# A Minibinder on the DnaA Helix-Turn-Helix Domain

The surface covered by the binder was a largely helical face of the DnaA helix-turn-helix domain from Pedobacter, where nonpolar side chains lay among acidic and basic ones. DnaA initiates chromosome replication in bacteria. The binder was a 91-residue miniprotein.

Target sequence: MKGTDVIAIVEKQTGFTVAQMKATRKDEVIKPRYLLTLLLHEEGWSAGRIAELFTRNRTGTGQALKNADRLLGNDKSFKENYLACVAKITEIEDAI

Starting binder: MTLLDQVYEVQGQIFRIELKYARLFARLYRLLAKAAKAGDERAMREVERQIEESREAFPREYYARLAIEAVLKEALYEARRANGGGPPELQ

The two are predicted to dock like this:
């Protein structure tokens, strides 16, 4: 799966672009950023490459991955958004 | 970071692993259907073999999860006794 396809899926699902995730530190974009970080990492992006996308350091990306896993354990809407993105990724992979 | 946060982090990891296995299992069934439609008997046999191996591996991961949950429950019970708490309260 191309990283640009994953980015597009997350942007459509959450309603926030990468540009918006980079431009603001407001609470409303934190979970979208965590979601995209998690999905890119699952598709094989290194923490360094993901950090570069968001203009952040690698340590911050590592913490974002841990926070994403925690939200999968305790945040219903985050889990639902993750499942919706995974379902779309799976549909695209199966259309080969 | 709290101990409860660490538990949630591990639960998220377990959820992702379980979902990954379910996706791969579904993908194996779709490949079997494609092989049958194409009449590719060698591919059908290989996919069927992999489905059976995956089914046999799934119960071990399930029991590992149950064992970990049991350990956490015991630790909680020991902590309650150490703090002078009574038996678990009912709600």
């Amino acid at each position: 799966m191309k990283g640009t396809d994953v980015i597009a899926i997350v942007e459509k699902q959450t309603g926030f672009t990468v540009a918006q995730m980079k431009a603001t530190r407001k609470d409303e974009v934190i979970k979208p950023r965590y979601l995209l970080t998690l999905l890119l990492h699952e598709e094989g992006w290194s923490a360094g490459r993901i950090a570069e996308l968001f203009t952040r350091n690698r340590t911050g990306t590592g913490q974002a991955l841990k926070n994403a896993d925690r939200l999968l354990g305790n945040d219903k809407s985050f889990k639902e958004n993750y499942l919706a993105c995974v379902a779309k990724i799976t549909e695209i992979e199966d259309a080969i | 970071m709290t101990l409860l946060d660490q538990v949630y982090e591990v639960q998220g990891q377990i959820f992702r692993i379980e979902l990954k296995y379910a996706r791969l299992f579904a993908r194996l069934y779709r490949l079997l259907a494609k092989a049958a439609k194409a009449g590719d008997e060698r591919a059908m046999r290989e996919v069927e073999r992999q489905i059976e191996e995956s089914r046999e591996a799934f119960p071990r991961e399930y029991y590992a999860r149950l064992a970990i949950e049991a350990v956490l429950k015991e630790a909680l019970y020991e902590a309650r006794r150490a703090n002078g708490g009574g038996p678990p309260e009912l709600q």

All structures and outcomes here were computed by modelling the interface, and none was measured at the bench. The starting design, which had no reliably modelled position on the target, served as the initial lead, and each mutant was made from and compared with the current lead.

## 1. Q13->H and R16->I

The mutant carrying Q13->H and R16->I ranked worse than the starting design. These mutations put an imidazole ring and a branched hydrocarbon on the binder's first helix and removed a positive charge. Neither design docked convincingly, so no contact could account for the difference.

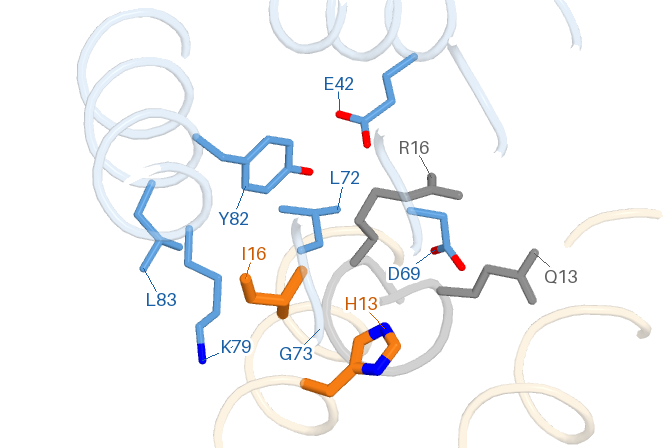
Q13->H and R16->I are shown near target E42, D69, L72 and Y82, with old side chains gray, new ones orange and target residues blue. Here and below, any dashes link polar atoms that lie close in one sampled model; some don't hold up in repeat predictions, and the text doesn't count them.

## 2. F15->Q and R30->N

Predicted binding was weaker with F15->Q and R30->N. An aromatic ring and a long cation on the first helix both gave way to neutral amides. The binder's placement remained uncertain, leaving the cause open.

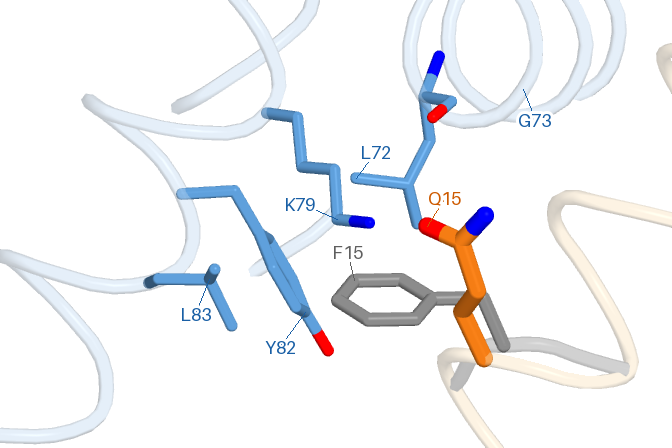
F15->Q is shown beside target L72, K79, Y82 and L83.

## 3. L19->F and R23->D

Combining L19->F with R23->D gave a worse ranking. The former enlarged a nonpolar side chain, and the latter reversed a charge one helical turn away. There was no dependable complex in which to judge either.

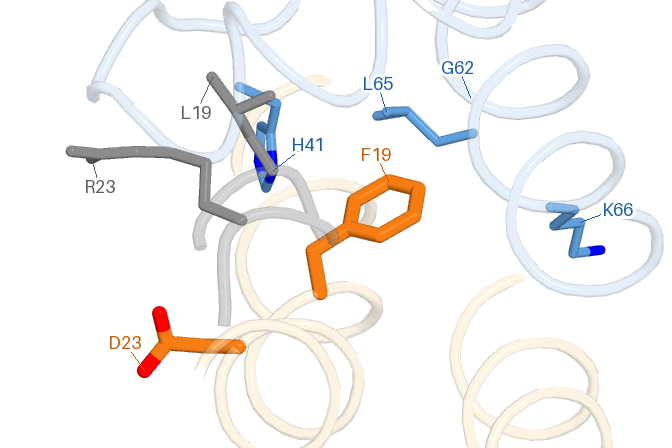
L19->F and R23->D appear with target H41, L65 and K66, the old binder laid onto the new pose.

## 4. Q13->M and R16->D

Q13->M with R16->D also ranked below the current lead. A flexible thioether replaced an amide, and a short acid replaced a long base. The model still found no convincing orientation.

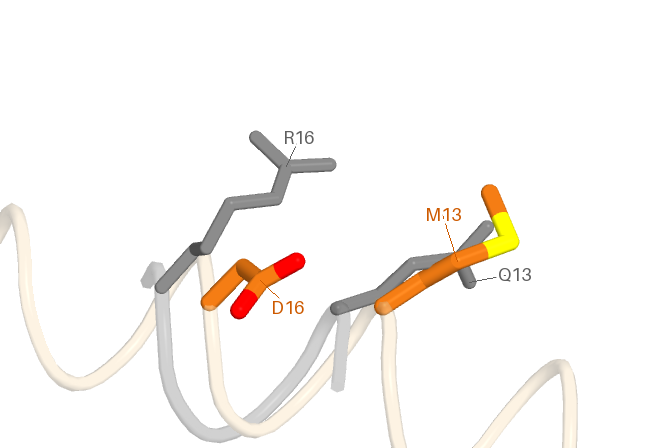
Q13->M and R16->D are shown with the old binder laid onto the new pose and no target residue close enough to draw.

## 5. F15->M and R16->Y

The pair F15->M and R16->Y weakened predicted binding. In effect, it moved an aromatic ring one position along the helix at the cost of a positive charge. Contacts were too uncertain to explain the result.

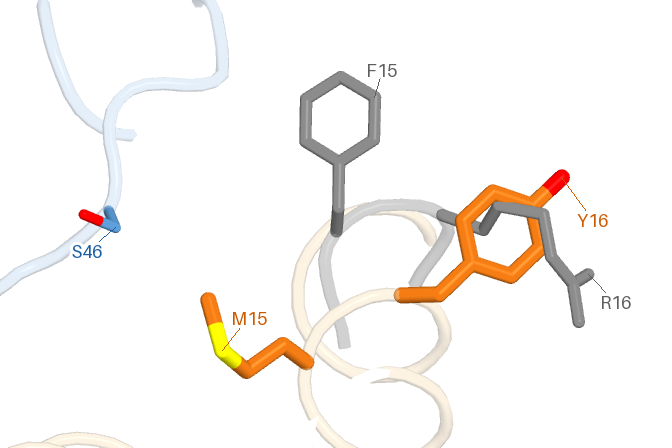
F15->M and R16->Y appear with target S46, the old binder laid onto the new pose.

## 6. G12->E and R30->Y

With G12->E and R30->Y, the design ranked worse. Both mutations made the first helix more negative, and the glutamate added bulk where there had been no side chain. The docking stayed unresolved.

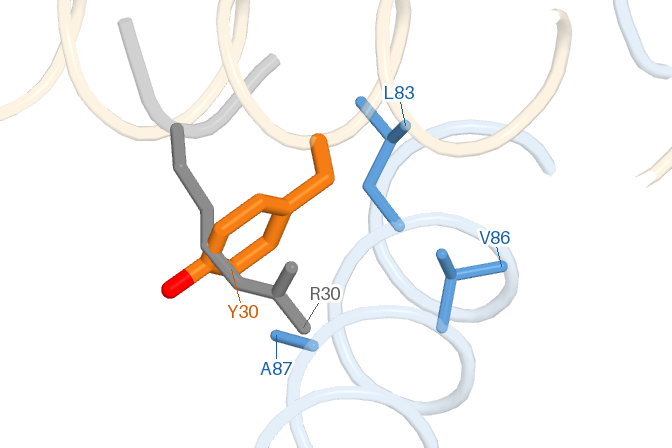
R30->Y appears with target L83, V86 and A87, the old binder laid onto the new pose.

## 7. K34->M and E78->I

K34->M and E78->I strengthened predicted binding, and this mutant became the current lead. The binder now settled into a defined position, with its first helix along the target. Yet neither M34 on that helix nor I78 on the second touched the target consistently, so their contacts did not explain the gain. Replacing charged residues with nonpolar ones may have steadied the binder's own fold, though the two effects could not be separated.

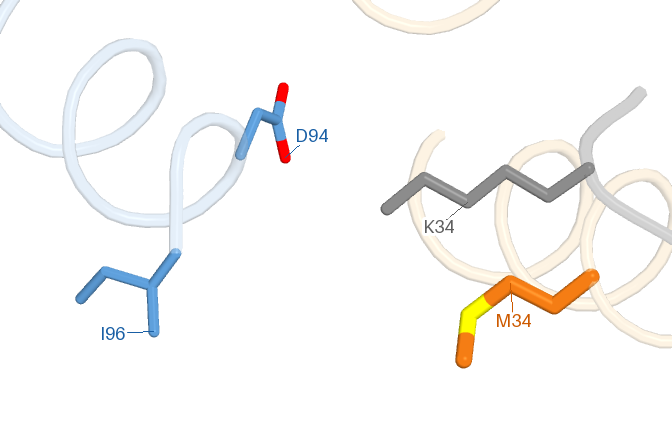
K34->M is shown near target D94 and I96.

## 8. R16->V and R23->V

Introducing R16->V and R23->V made predicted binding far weaker. In the current lead, binder R16 lay against target L38, L72 and Y82 and formed salt bridges with E42 and D69. Binder R23 rested on target V86, hydrogen-bonded to T90 and paired with E93.

Arginine suits such mixed sites because its hydrocarbon stem can cover nonpolar groups while its charged tip reaches acids. Valine has neither the reach nor the charge, which probably explained why the mutant lost its defined position.

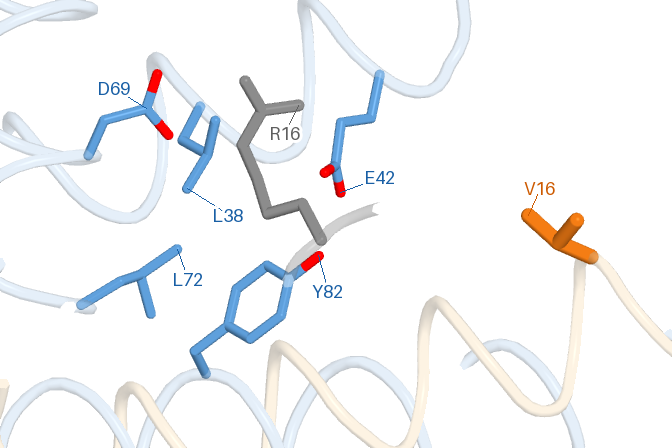
R16->V appears with target L38, E42, D69, L72 and Y82, the mutant laid onto the earlier design's pose.

## 9. E9->K and R30->F

The E9->K and R30->F mutant ranked far worse. Binder E9 had leaned on target K66, while binder R30 had packed against target D94, forming a salt bridge with it and a hydrogen bond to its backbone. The mutant could not be placed reliably. Lysine may have been repelled by K66, and phenylalanine could supply neither polar bond, so either mutation might have been responsible.

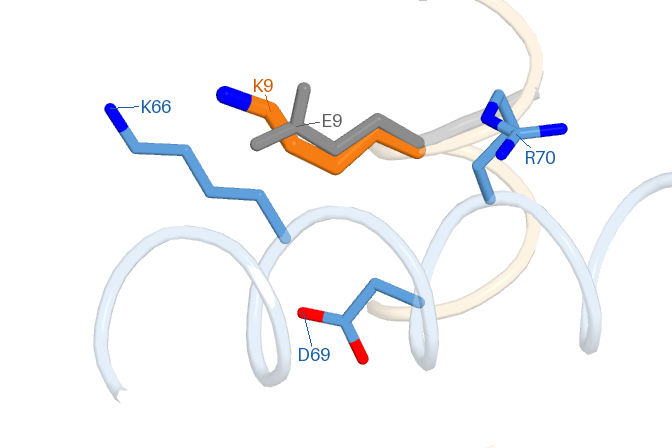
E9->K is shown beside target K66, D69 and R70.

## 10. G12->V and R16->M

Predicted binding fell sharply with G12->V and R16->M, and the docking became uncertain. Binder G12 had only grazed target D69, L72 and G73, but a branched side chain there may have crowded the helices. Methionine could imitate the stem of R16, though not its salt bridges to target E42 and D69.

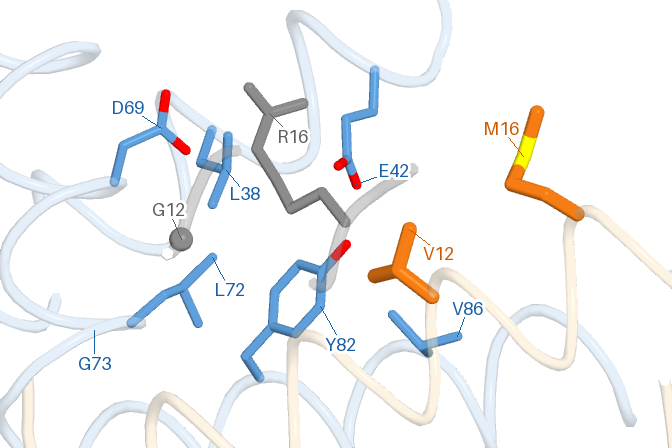
G12->V and R16->M appear with target E42, D69, L72 and G73, the mutant laid onto the earlier design's pose.

## 11. F15->I and V71->A

F15->I together with V71->A ranked worse. The ring of binder F15 had lain against target K79, Y82 and L83, whereas V71, on the binder's second helix, had merely brushed target A87. No trustworthy arrangement emerged for the mutant. Isoleucine perhaps covered the patch less well than a flat ring, although the smaller alanine could also have loosened the binder.

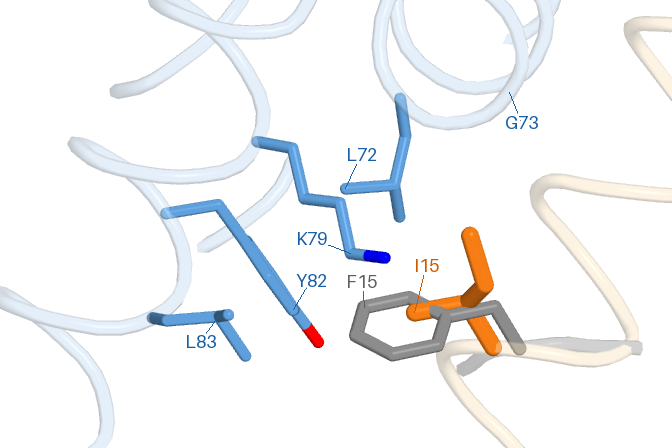
F15->I is shown beside target K79, Y82 and L83.

## 12. R16->K and L19->K

The mutations R16->K and L19->K left predicted binding much weaker, with the binder's position again unresolved. Lysine kept the charge at position 16 but lacked the broad guanidinium group that had engaged target E42 and D69. Binder L19 had nestled against target Y82, L83 and V86, where burying a charge would likely be costly. The pairing left open whether lysine alone could stand in for R16.

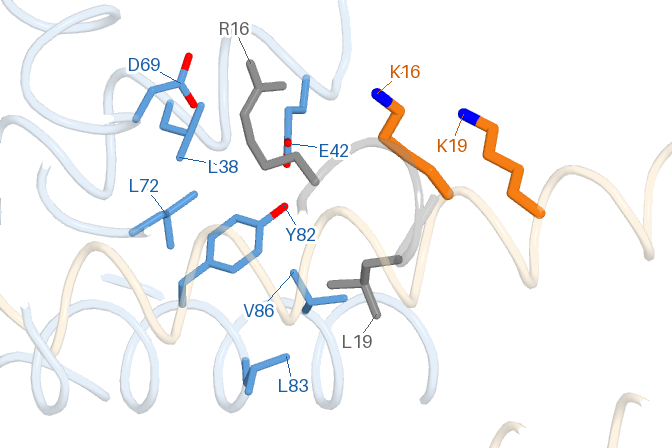
R16->K and L19->K appear with target E42, D69, Y82, L83 and V86, the mutant laid onto the earlier design's pose.

## 13. D5->Q and E9->V

With D5->Q and E9->V, predicted binding was far stronger, and the mutant became the current lead. Binder Q5 packed against target R70, as D5 had. Position 9 changed partners, from target K66 with glutamate to R70 with valine. Farther along the helix, binder R30 stopped packing against target D94 but kept its salt bridge.

Neither acid had formed a salt bridge, despite these basic neighbours. Neutral side chains may therefore have covered the stem of R70 at a lower cost in shedding water, though the gain could be credited only to the pair.

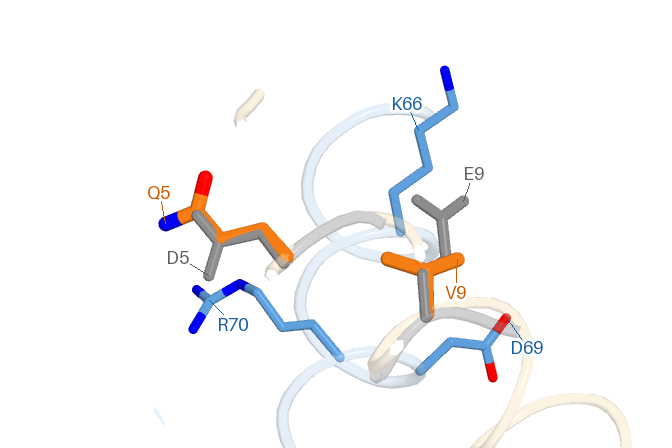
D5->Q and E9->V are shown beside target K66, D69 and R70.

## 14. F15->W and R27->H

The mutant bearing F15->W and R27->H ranked worse than the current lead. Binder W15 kept the phenylalanine's contacts with target K79, Y82 and L83 and also reached L72. However, binder L19 lost its packing against target V86, and H27 gave up the faint contact R27 had made with target E93. The larger ring may have nudged the helix out of place, so that a new contact came at the expense of an existing one.

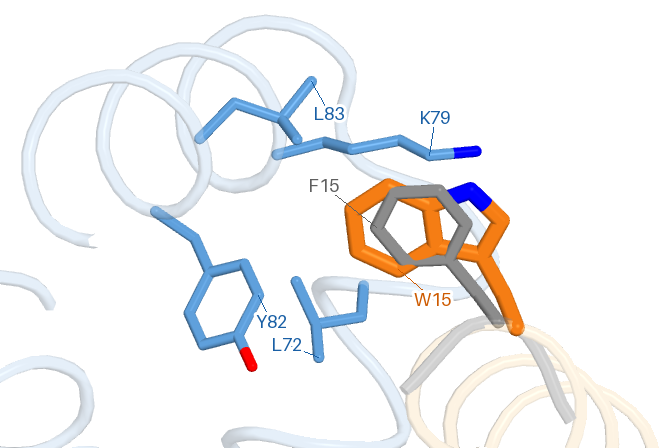
F15->W is shown beside target L72, K79, Y82 and L83.

## 15. R23->Q and R27->K

R23->Q and R27->K produced a far worse ranking, and the model no longer settled on a placement. Glutamine could still donate hydrogen bonds, but it was shorter than R23 and could not form the salt bridge to target E93. Since R27 had only skimmed E93 and lysine preserved its charge, position 23 was the likelier cause.

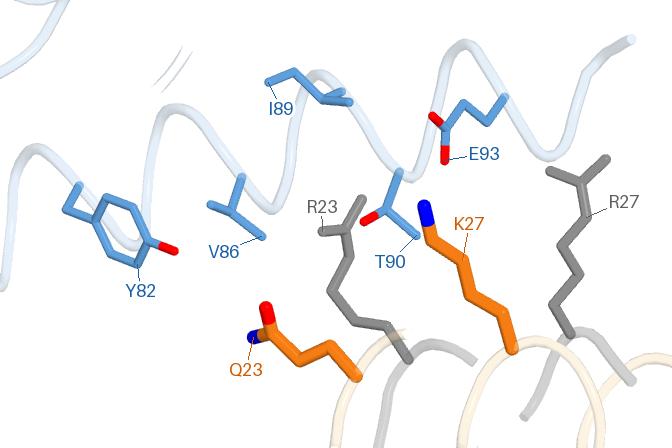
R23->Q and R27->K appear with target V86, T90 and E93, the mutant laid onto the earlier design's pose.

## 16. K37->A and Y63->K

Predicted binding was essentially unchanged by K37->A and Y63->K, and the current lead was retained. Neither position, on the binder's first and second helices respectively, had a lasting contact with the target before or after mutation, which was consistent with their tolerance.

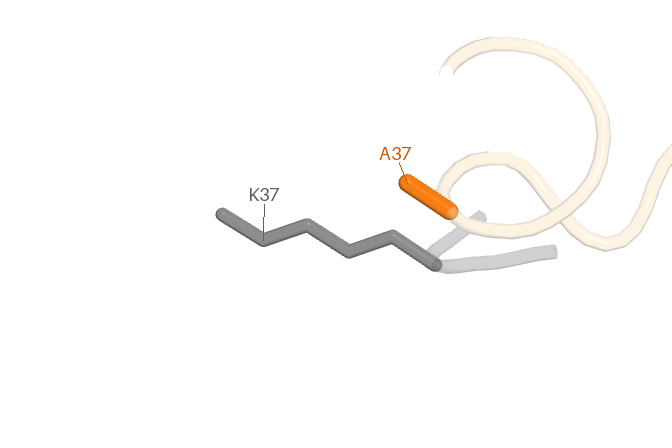
K37->A is shown with no target residue close enough to draw.

## What the target favored

The best design was mutant 13, which carried D5->Q, E9->V, K34->M and E78->I. It ranked far better than the starting design and had a confidently modelled interface.

Final binder: MTLLQQVYVVQGQIFRIELKYARLFARLYRLLAMAAKAGDERAMREVERQIEESREAFPREYYARLAIEAVLKEALYIARRANGGGPPELQ

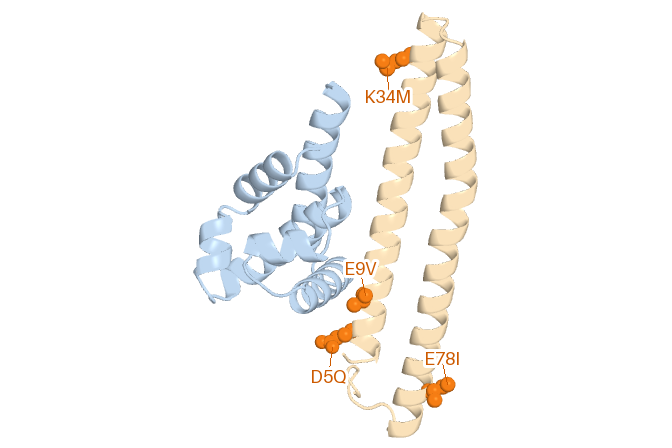
The whole final complex is shown with the target pale blue, the binder pale orange and side chains that differ from the start as orange spheres.

The binder's first helix carried the interface. At one end, the predictions favored neutral Q5 and V9, which joined Y8 around target R70, while Y8 also met target N74 and Q13 rested on target D69. In the middle, they favored phenylalanine at 15 and leucine at 19 over the patch formed by target K79, Y82, L83 and V86. They also favored arginines aimed at the target's acids: R16 at E42 and D69, R23 at E93 and R30 at D94. Away from the interface, nonpolar M34 and I78 were favored as a pair.

Because every mutant changed two positions, the rules for single residues remained inferences. The predictions argued against replacing those arginines, adding bulk at 12, exchanging the ring at 15, or placing lysine at 9 or 19. They favored a helix that laid nonpolar groups on the target's nonpolar surface and reached its acids with long, positively charged side chains.